# Nanobody design against hemerythrin-like protein PA1673

The target is hemerythrin-like protein PA1673 from Rhodospirillales.

Target sequence: MAIAWEETLKVGDIEIDADHKELIGLINDFEAKAKAPEGVDKHVIQVTLERLQLYAYDHFAREEYIQAVAKYDGLEENKRQHAALRKTLGDYIAKFNAGEYADLKVAAGEMSGFLNHWLMNHILETDLKMKGKMKVEQWR

Starting nanobody, numbered sequentially along the chain: DVQLQESGGGLVQAGGSLRLSCAASGSKLSLFIVGWWRQAPGKEREFVARIDSRGRTKLADSVKGRFTISIDSAENTLALQMNRLKPEDTAVYYCFAYRGDMYWGQGTQVTVSS

This is the structural model for those sequences.
Amino acid sequence: MAIAWEETLKVGDIEIDADHKELIGLINDFEAKAKAPEGVDKHVIQVTLERLQLYAYDHFAREEYIQAVAKYDGLEENKRQHAALRKTLGDYIAKFNAGEYADLKVAAGEMSGFLNHWLMNHILETDLKMKGKMKVEQWR
Amino acid sequence: DVQLQESGGGLVQAGGSLRLSCAASGSKLSLFIVGWWRQAPGKEREFVARIDSRGRTKLADSVKGRFTISIDSAENTLALQMNRLKPEDTAVYYCFAYRGDMYWGQGTQVTVSS
């Protein structure tokens, strides 16, 4: 099920909110490709995952920098969660690229479900805690 | 760890140009979020520009269209090209690098005369 961007997901920083909107779009795009009725293409999945991975890692670094400049007291917990996601996503992509799956469509569907659940929970339960604690653009 | 050293500051007339450089040692700048902050007399430090490890840039609204930030990976230096300078750009300019911790240079003075 595609994730809709909504104003209630905003944490109040223009740059972070734009990143979150882009990440949701990339996850929705991946889900569409993993559930394509014409069949799942391994190369398309690989390119899509690589794009998502690069953007996610870039977003993590940017969010951490913004939090560091703002002296946000949740920075270290956020770094820990980012590191955990980076490891899990990296491991999934490595296994997928190596063909370590019984069925391509099942593997893509599992990764889609993981990305949807894990990343969105991170936004909803961790990043939204920044709301009201980070003034827009004033501390960069 | 990274060590940062700014250069290129000086006195320039309004409307003029200046190019700041920040030499880095100890680590490659391409691994960091890098940029510039400035501090005018009696004011707090304010953001000027940054570039991330993917080459994406952000500039403060007050300098957009006038300043350009870039990295020379071969020389491991960060540059700030400042055009159409105004008296309100007068400040000490600090180079910074961030990767888990924040690192600062010692600053270079830019003075824009009217």
């Amino acid at each position: 099920m595609a994730i809709a961007w909504e104003e209630t997901l905003k944490v109040g920083d223009i740059e972070i909110d734009a990143d979150h909107k882009e990440l949701i779009g990339l996850i929705n795009d991946f889900e569409a490709k993993a559930k394509a009725p014409e069949g799942v293409d391994k190369h398309v999945i690989q390119v899509t995952l690589e794009r998502l991975q690069l953007y996610a890692y870039d977003h993590f670094a940017r969010e951490e920098y913004i939090q560091a400049v703002a002296k946000y007291d949740g920075l270290e917990e956020n770094k820990r969660q980012h590191a955990a996601l980076r490891k899990t996503l990296g491991d999934y992509i490595a296994k997928f690229n190596a063909g370590e799956y019984a069925d391509l469509k099942v593997a893509a569907g599992e990764m889609s479900g993981f990305l949807n659940h894990w990343l969105m929970n991170h936004i909803l339960e961790t990043d939204l805690k920044m709301k009201g604690k980070m003034k827009v653009e004033q501390w960069r | 760890d990274v060590q940062l050293q700014e250069s290129g500051g000086g006195l320039v007339q309004a409307g003029g140009s200046l190019r700041l450089s920040c030499a880095a040692s100890g680590s490659k700048l391409s691994l960091f979020i890098v940029g510039w902050w400035r501090q005018a007399p009696g004011k707090e430090r304010e953001f000027v520009a940054r570039i991330d490890s993917r080459g994406r840039t952000k500039l403060a609204d007050s300098v957009k269209g006038r300043f350009t930030i870039s990295i020379d990976s071969a020389e491991n230096t960060l540059a700030l090209q400042m055009n159409r300078l105004k008296p309100e750009d007068t400040a000490v300019y600090y180079c910074f690098a961030y990767r888990g911790d924040m690192y600062w240079g010692q600053g270079t003075q830019v003075t824009v005369s009217s």

None of these binders has been made or tested, and all structures and binding effects are computed predictions.

Trial 1. D52H changes a binder CDR2 residue that forms a salt bridge with target R62 but also lies near the negatively charged target D58. Our calculations indicate that the change is about neutral toward complex formation, so the parent sequence stays. H52 rests against target R62, and binder R56 loses its salt bridge to target D58. Relief of charge repulsion may offset the lost bridges.

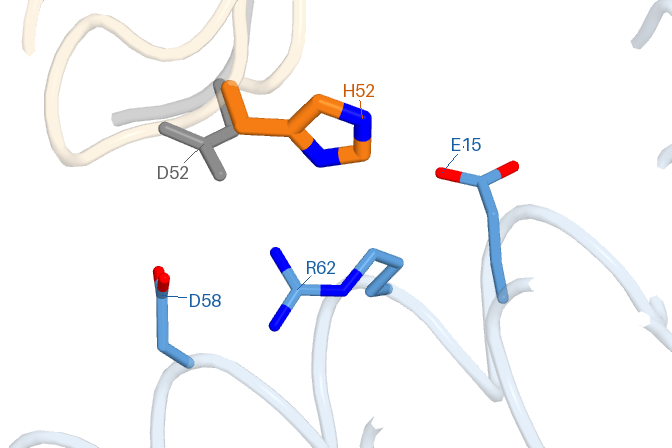
D52H with target E15, D58 and R62, showing the old side chain in gray, the new one in orange and target residues in blue. Throughout, dashed lines are the polar contacts of just the one model drawn; the text counts only contacts that most of the models share.

Trial 2. S53L replaces a CDR2 serine that has no consistent contact with the target. The modeled complex suggests much tighter binding, and the change enters the parent sequence. L53 lies against target A61, and binder R50 gains a hydrogen bond to the backbone of target R140. Binder W37 and K58 lose their interactions with R140, in the latter case a repulsive one, and binder R56 loses its bridge to target D58. The gain probably comes from leucine covering a nonpolar spot on the target helix that serine leaves unused.

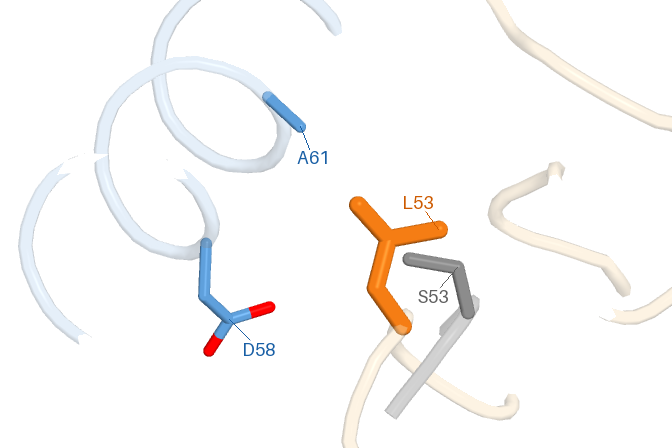
S53L with target D58 and A61.

Trial 3. R54L and M102F come together. Binder R54, in CDR2, touches target L54 and D58, while binder M102, in CDR3, touches target Y65. The predicted consequence for complex formation is a clear gain, and both changes are carried forward. The new leucine keeps the arginine's partners, and F102 reaches beyond target Y65 to A68 and V69. Binder R50 now sits near the similarly charged target R62. Wider hydrophobic coverage is a plausible reason for the gain, though neither change is tried alone.

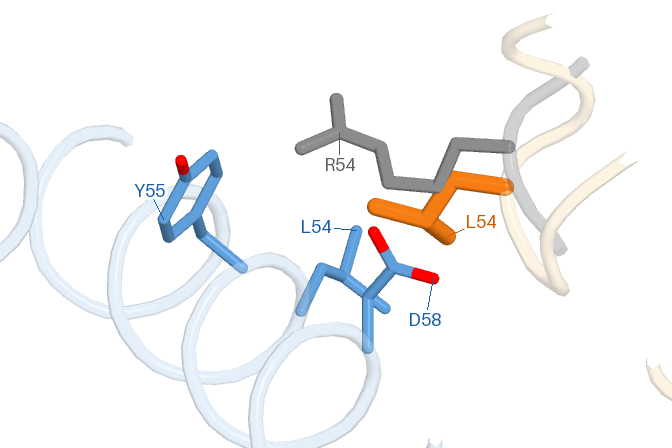
R54L with target L54, Y55 and D58.

Trial 4. I33L alters a CDR1 residue touching target A61 and Y65, and D52L removes the aspartate that bridges to target R62 near the acidic E15 and D58. The predicted affinity falls far below that of the parent sequence, so both are dropped. L33 keeps only target Y65, while L52 meets target D58, A61 and R62. Binder L53 loses target A61, and binder F47 loses target W139. Disturbed packing around A61, or a nonpolar group placed between charges, could be responsible.

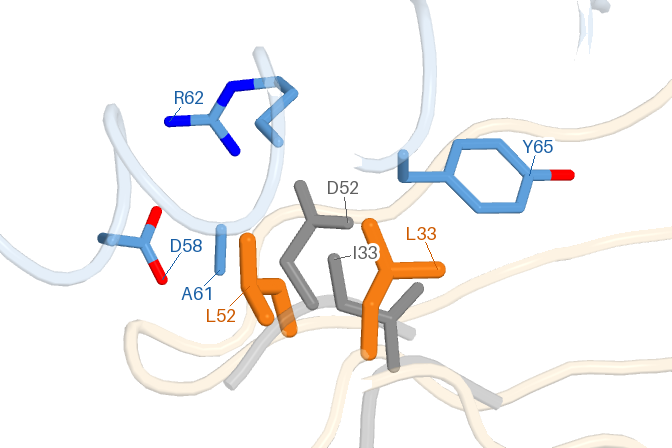
D52L and I33L with target D58, A61, R62 and Y65.

Trial 5. R50Y and R56G remove two CDR2 arginines, both near the positive target R62. Binder R50 also forms a salt bridge with target E15, touches Y65 and R140, and hydrogen-bonds to the R140 backbone. With these changes installed, the nanobody is expected to be a far inferior binder, and neither is kept. Y50 hydrogen-bonds to target E15 and touches Y65 and W139, while G56 has no lasting contact. Binder F102 loses target V69. New contacts from binder positions 52 to 54 apparently fail to compensate for the lost salt bridge and backbone bond, although the glycine may also loosen the loop.

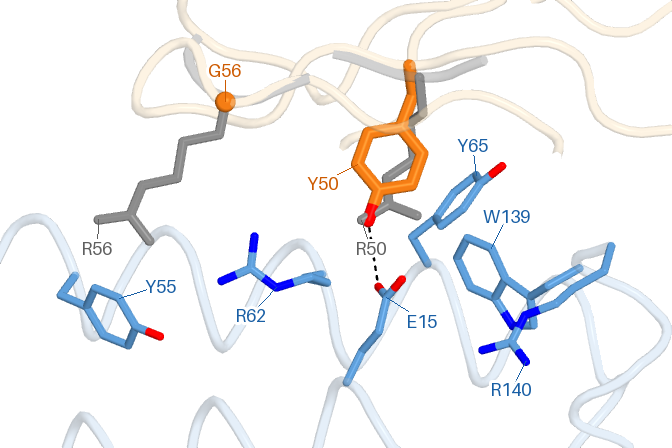
R50Y and R56G with target E15, Y55, R62, Y65, W139 and R140.

Trial 6. R50E reverses the charge of the binder's partner for target E15, and F102I replaces the ring lying across target Y65, A68 and V69. Our calculations indicate that the pair strongly disfavors complex formation, and the parent sequence stands. The variant has no reliable modeled placement, so its contacts are unknown. Glutamate would be expected to repel target E15, and isoleucine may cover less of the nonpolar patch.

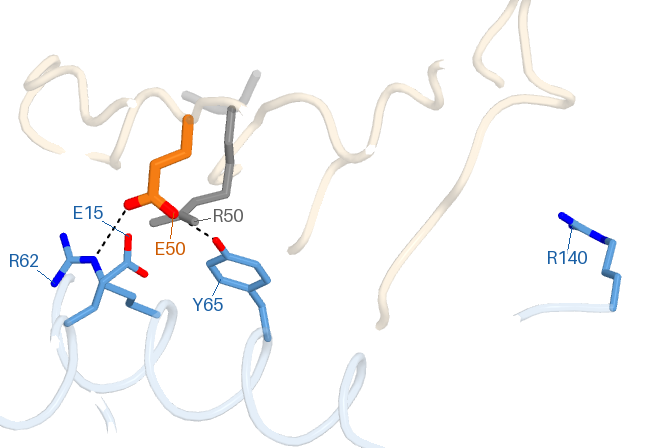
R50E with target E15, R62, Y65 and R140.

Trial 7. Y98R and G100L both fall in CDR3, where binder Y98 lies against target E64, Y65 and A68, and the backbone of binder G100 hydrogen-bonds to target K79. Modeling suggests much looser binding, so both are discarded. The position of this variant on the target is too uncertain to assign contacts. Arginine may be a poor substitute for a ring here, or leucine may disturb the loop.

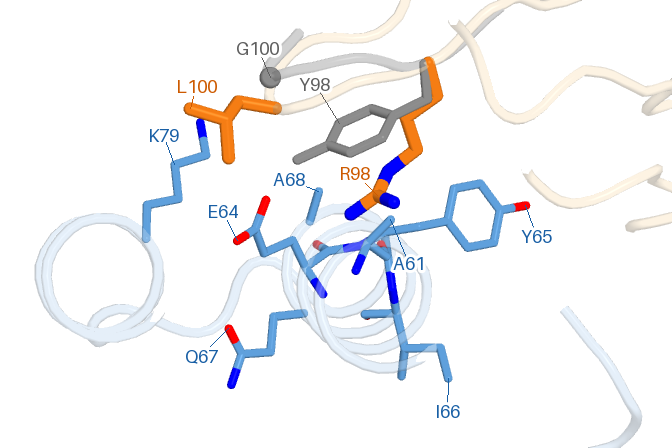
Y98R and G100L, laid onto the parent's pose, with target A61, E64, Y65, I66, Q67, A68 and K79.

Trial 8. D52N swaps the binder aspartate that pairs with target R62, close to E15 and D58, for a neutral residue of similar size. The computed result is a clear loss in complex formation, and the change is not kept. N52 only grazes target D58 and R62, and binder R50 is no longer near R62. Asparagine seems to give up the salt bridge without making a useful contact in its place, whereas histidine in trial 1 at least rests against R62.

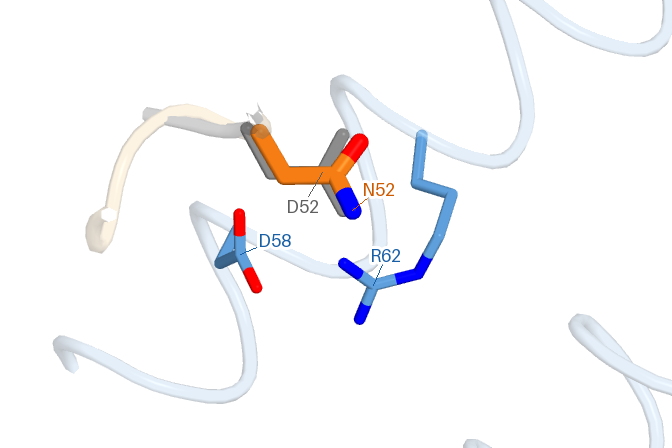
D52N with target D58 and R62.

Trial 9. R50W and D52Y put aromatic rings in place of the binder residues that form salt bridges with target E15 and R62, respectively. The expected affinity trails that of the parent sequence by a wide margin, and both are set aside. No dependable binding arrangement emerges. Lost charge pairing and crowding are both possible causes. Every trial replacing binder R50 fares badly, though each includes another change.

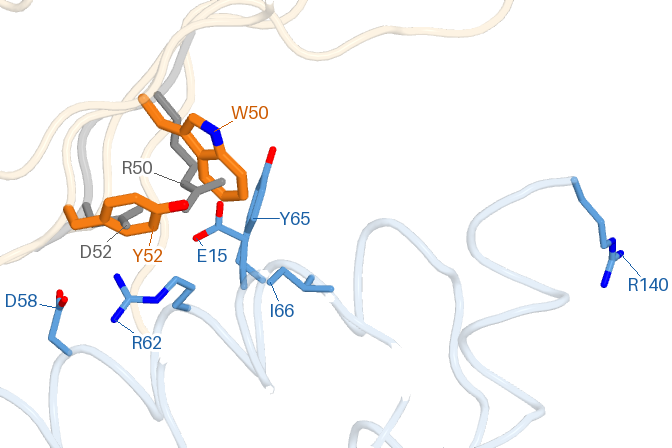
R50W and D52Y with target E15, D58, R62, Y65, I66 and R140.

Trial 10. L54H changes the binder leucine touching target L54 and D58, and F96W enlarges a CDR3 ring touching target Y65. With both installed, the nanobody is predicted to be a much poorer binder, so the parent sequence remains. The new residues keep the same partners, but framework residue W37 of the binder loses its hydrogen bond to target Y65. The larger ring may disturb the fit around Y65, though the contacts explain little of so large a drop.

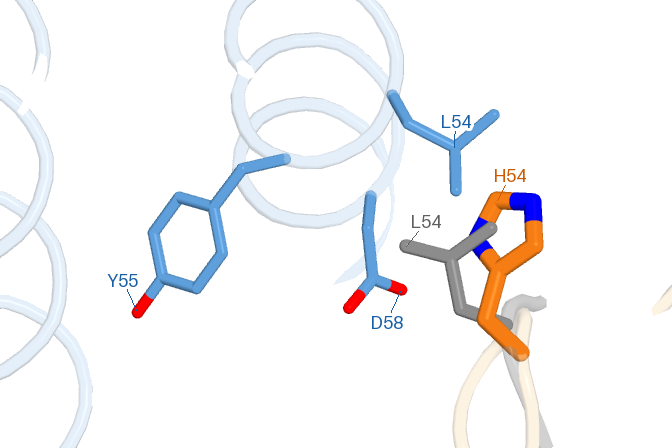
L54H with target L54, Y55 and D58.

Trial 11. L54Y again replaces the binder leucine against target L54 and D58, while R56M removes a binder charge near the positive target R62. Our calculations indicate that the pair disfavors complex formation, and neither is retained. Y54 keeps the leucine's partners, and M56 only brushes target Y55, D58 and R62. Any relief of repulsion is apparently insufficient, and the contacts give no clear cause for the loss.

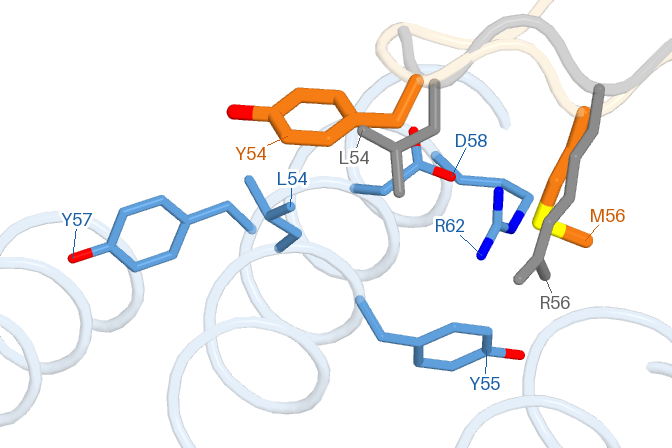
L54Y and R56M with target L54, Y55, Y57, D58 and R62.

Trial 12. R99Q changes a CDR3 arginine that does not regularly engage the target. The modeled complex suggests essentially unchanged binding, and the parent sequence keeps R99. Q99 also stays clear of the target, which probably explains why the charge matters little here.

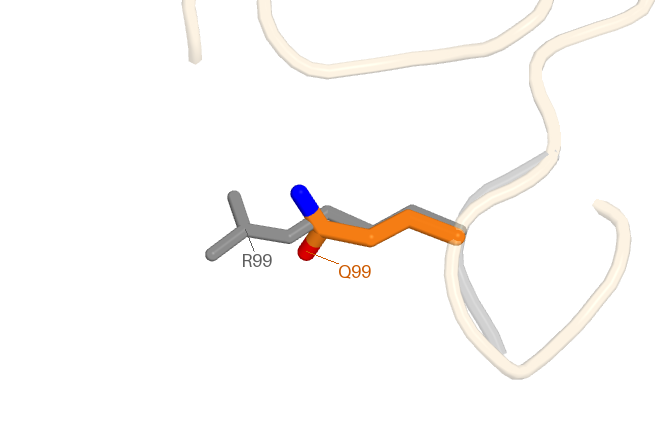
R99Q, with no target residue close enough to be drawn.

Trial 13. D52S shortens the binder residue that bridges to target R62 near E15 and D58, and Y98F removes the hydroxyl from the binder ring on target E64, Y65 and A68. The predicted effect on complex formation is a clear gain, and both enter the parent sequence. S52 hydrogen-bonds to target D58, and F98 keeps the tyrosine's partners. Binder L53 adds contact with target D58, binder D101 gains a salt bridge to target K79, and binder R50 is no longer near target R62. Turning repulsion from D58 into a hydrogen bond may be what asparagine fails to achieve, but the credit cannot be divided between the two changes.

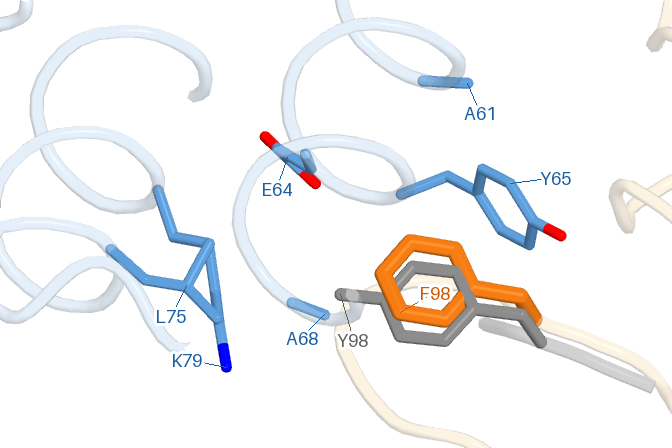
Y98F with target A61, E64, Y65, A68, L75 and K79.

Trial 14. K58T replaces a CDR2 lysine that touches target E15 and forms a salt bridge with it. The predicted affinity roughly equals that of the parent sequence, which stays as it is. T58 touches target W139 instead, and binder R56 gains a salt bridge to target D19. These contacts may balance the loss, particularly as binder R50 remains available to target E15.

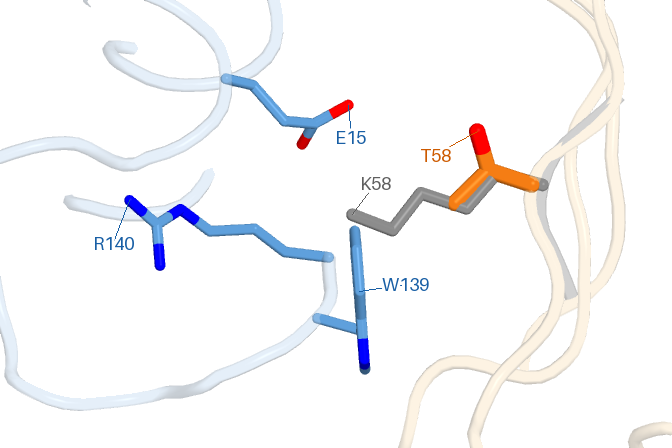
K58T with target E15, W139 and R140.

Trial 15. G100H adds a side chain to the CDR3 residue whose backbone hydrogen-bonds to target K79. With it installed, the nanobody is expected to be a roughly equivalent binder, and the change is not adopted. H100 preserves the backbone bond, touches target K79 and hydrogen-bonds to target E64. The position evidently has room for a side chain, but the contacts do not show why the additions bring no gain.

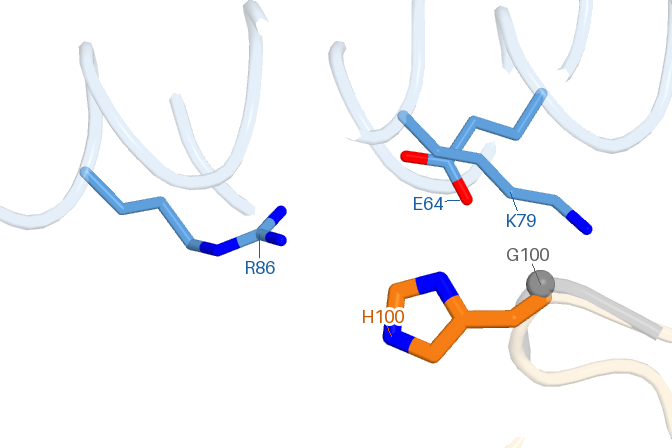
G100H with target E64, K79 and R86.

The best design overall comes from trial 13 and carries D52S, S53L, R54L, Y98F and M102F. It has a confidently modeled interface and is predicted to bind far better than the starting nanobody.

Final sequence: DVQLQESGGGLVQAGGSLRLSCAASGSKLSLFIVGWWRQAPGKEREFVARISLLGRTKLADSVKGRFTISIDSAENTLALQMNRLKPEDTAVYYCFAFRGDFYWGQGTQVTVSS

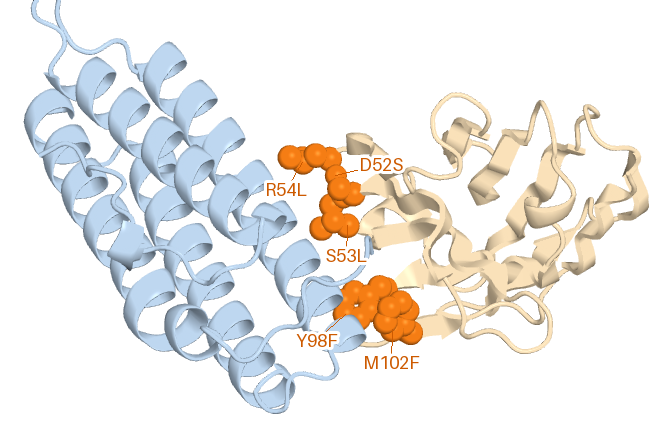
The final complex, with the target in pale blue, the binder in pale orange and side chains that differ from the start as orange spheres.

The predictions favor hydrophobic coverage of the target's helical face around A61, Y65, A68 and V69. Binder I33, W37 and phenylalanines at 96, 98 and 102 surround target Y65, with W37 also hydrogen-bonding to it. Leucine at binder 53 covers target A61 and gives the clearest gain from a single change, while leucine at binder 54 meets target L54.

Around this patch, the predictions favor matched polar partners: arginine at binder 50 for target E15, a small hydrogen-bonding residue such as serine at 52 for target D58, and D101 with the backbone of 100 for target K79. The backbones of binder 53 and 54 also bond to target D58. Binder positions 58, 99 and 100 tolerate the single changes tried.

The predictions argue against asparagine at binder 52. They also discourage replacing R50 or R56, putting leucine or tyrosine at 52 or polar rings at 54, and introducing I33L, F96W, Y98R, G100L or F102I, although each of these warnings rests on paired changes.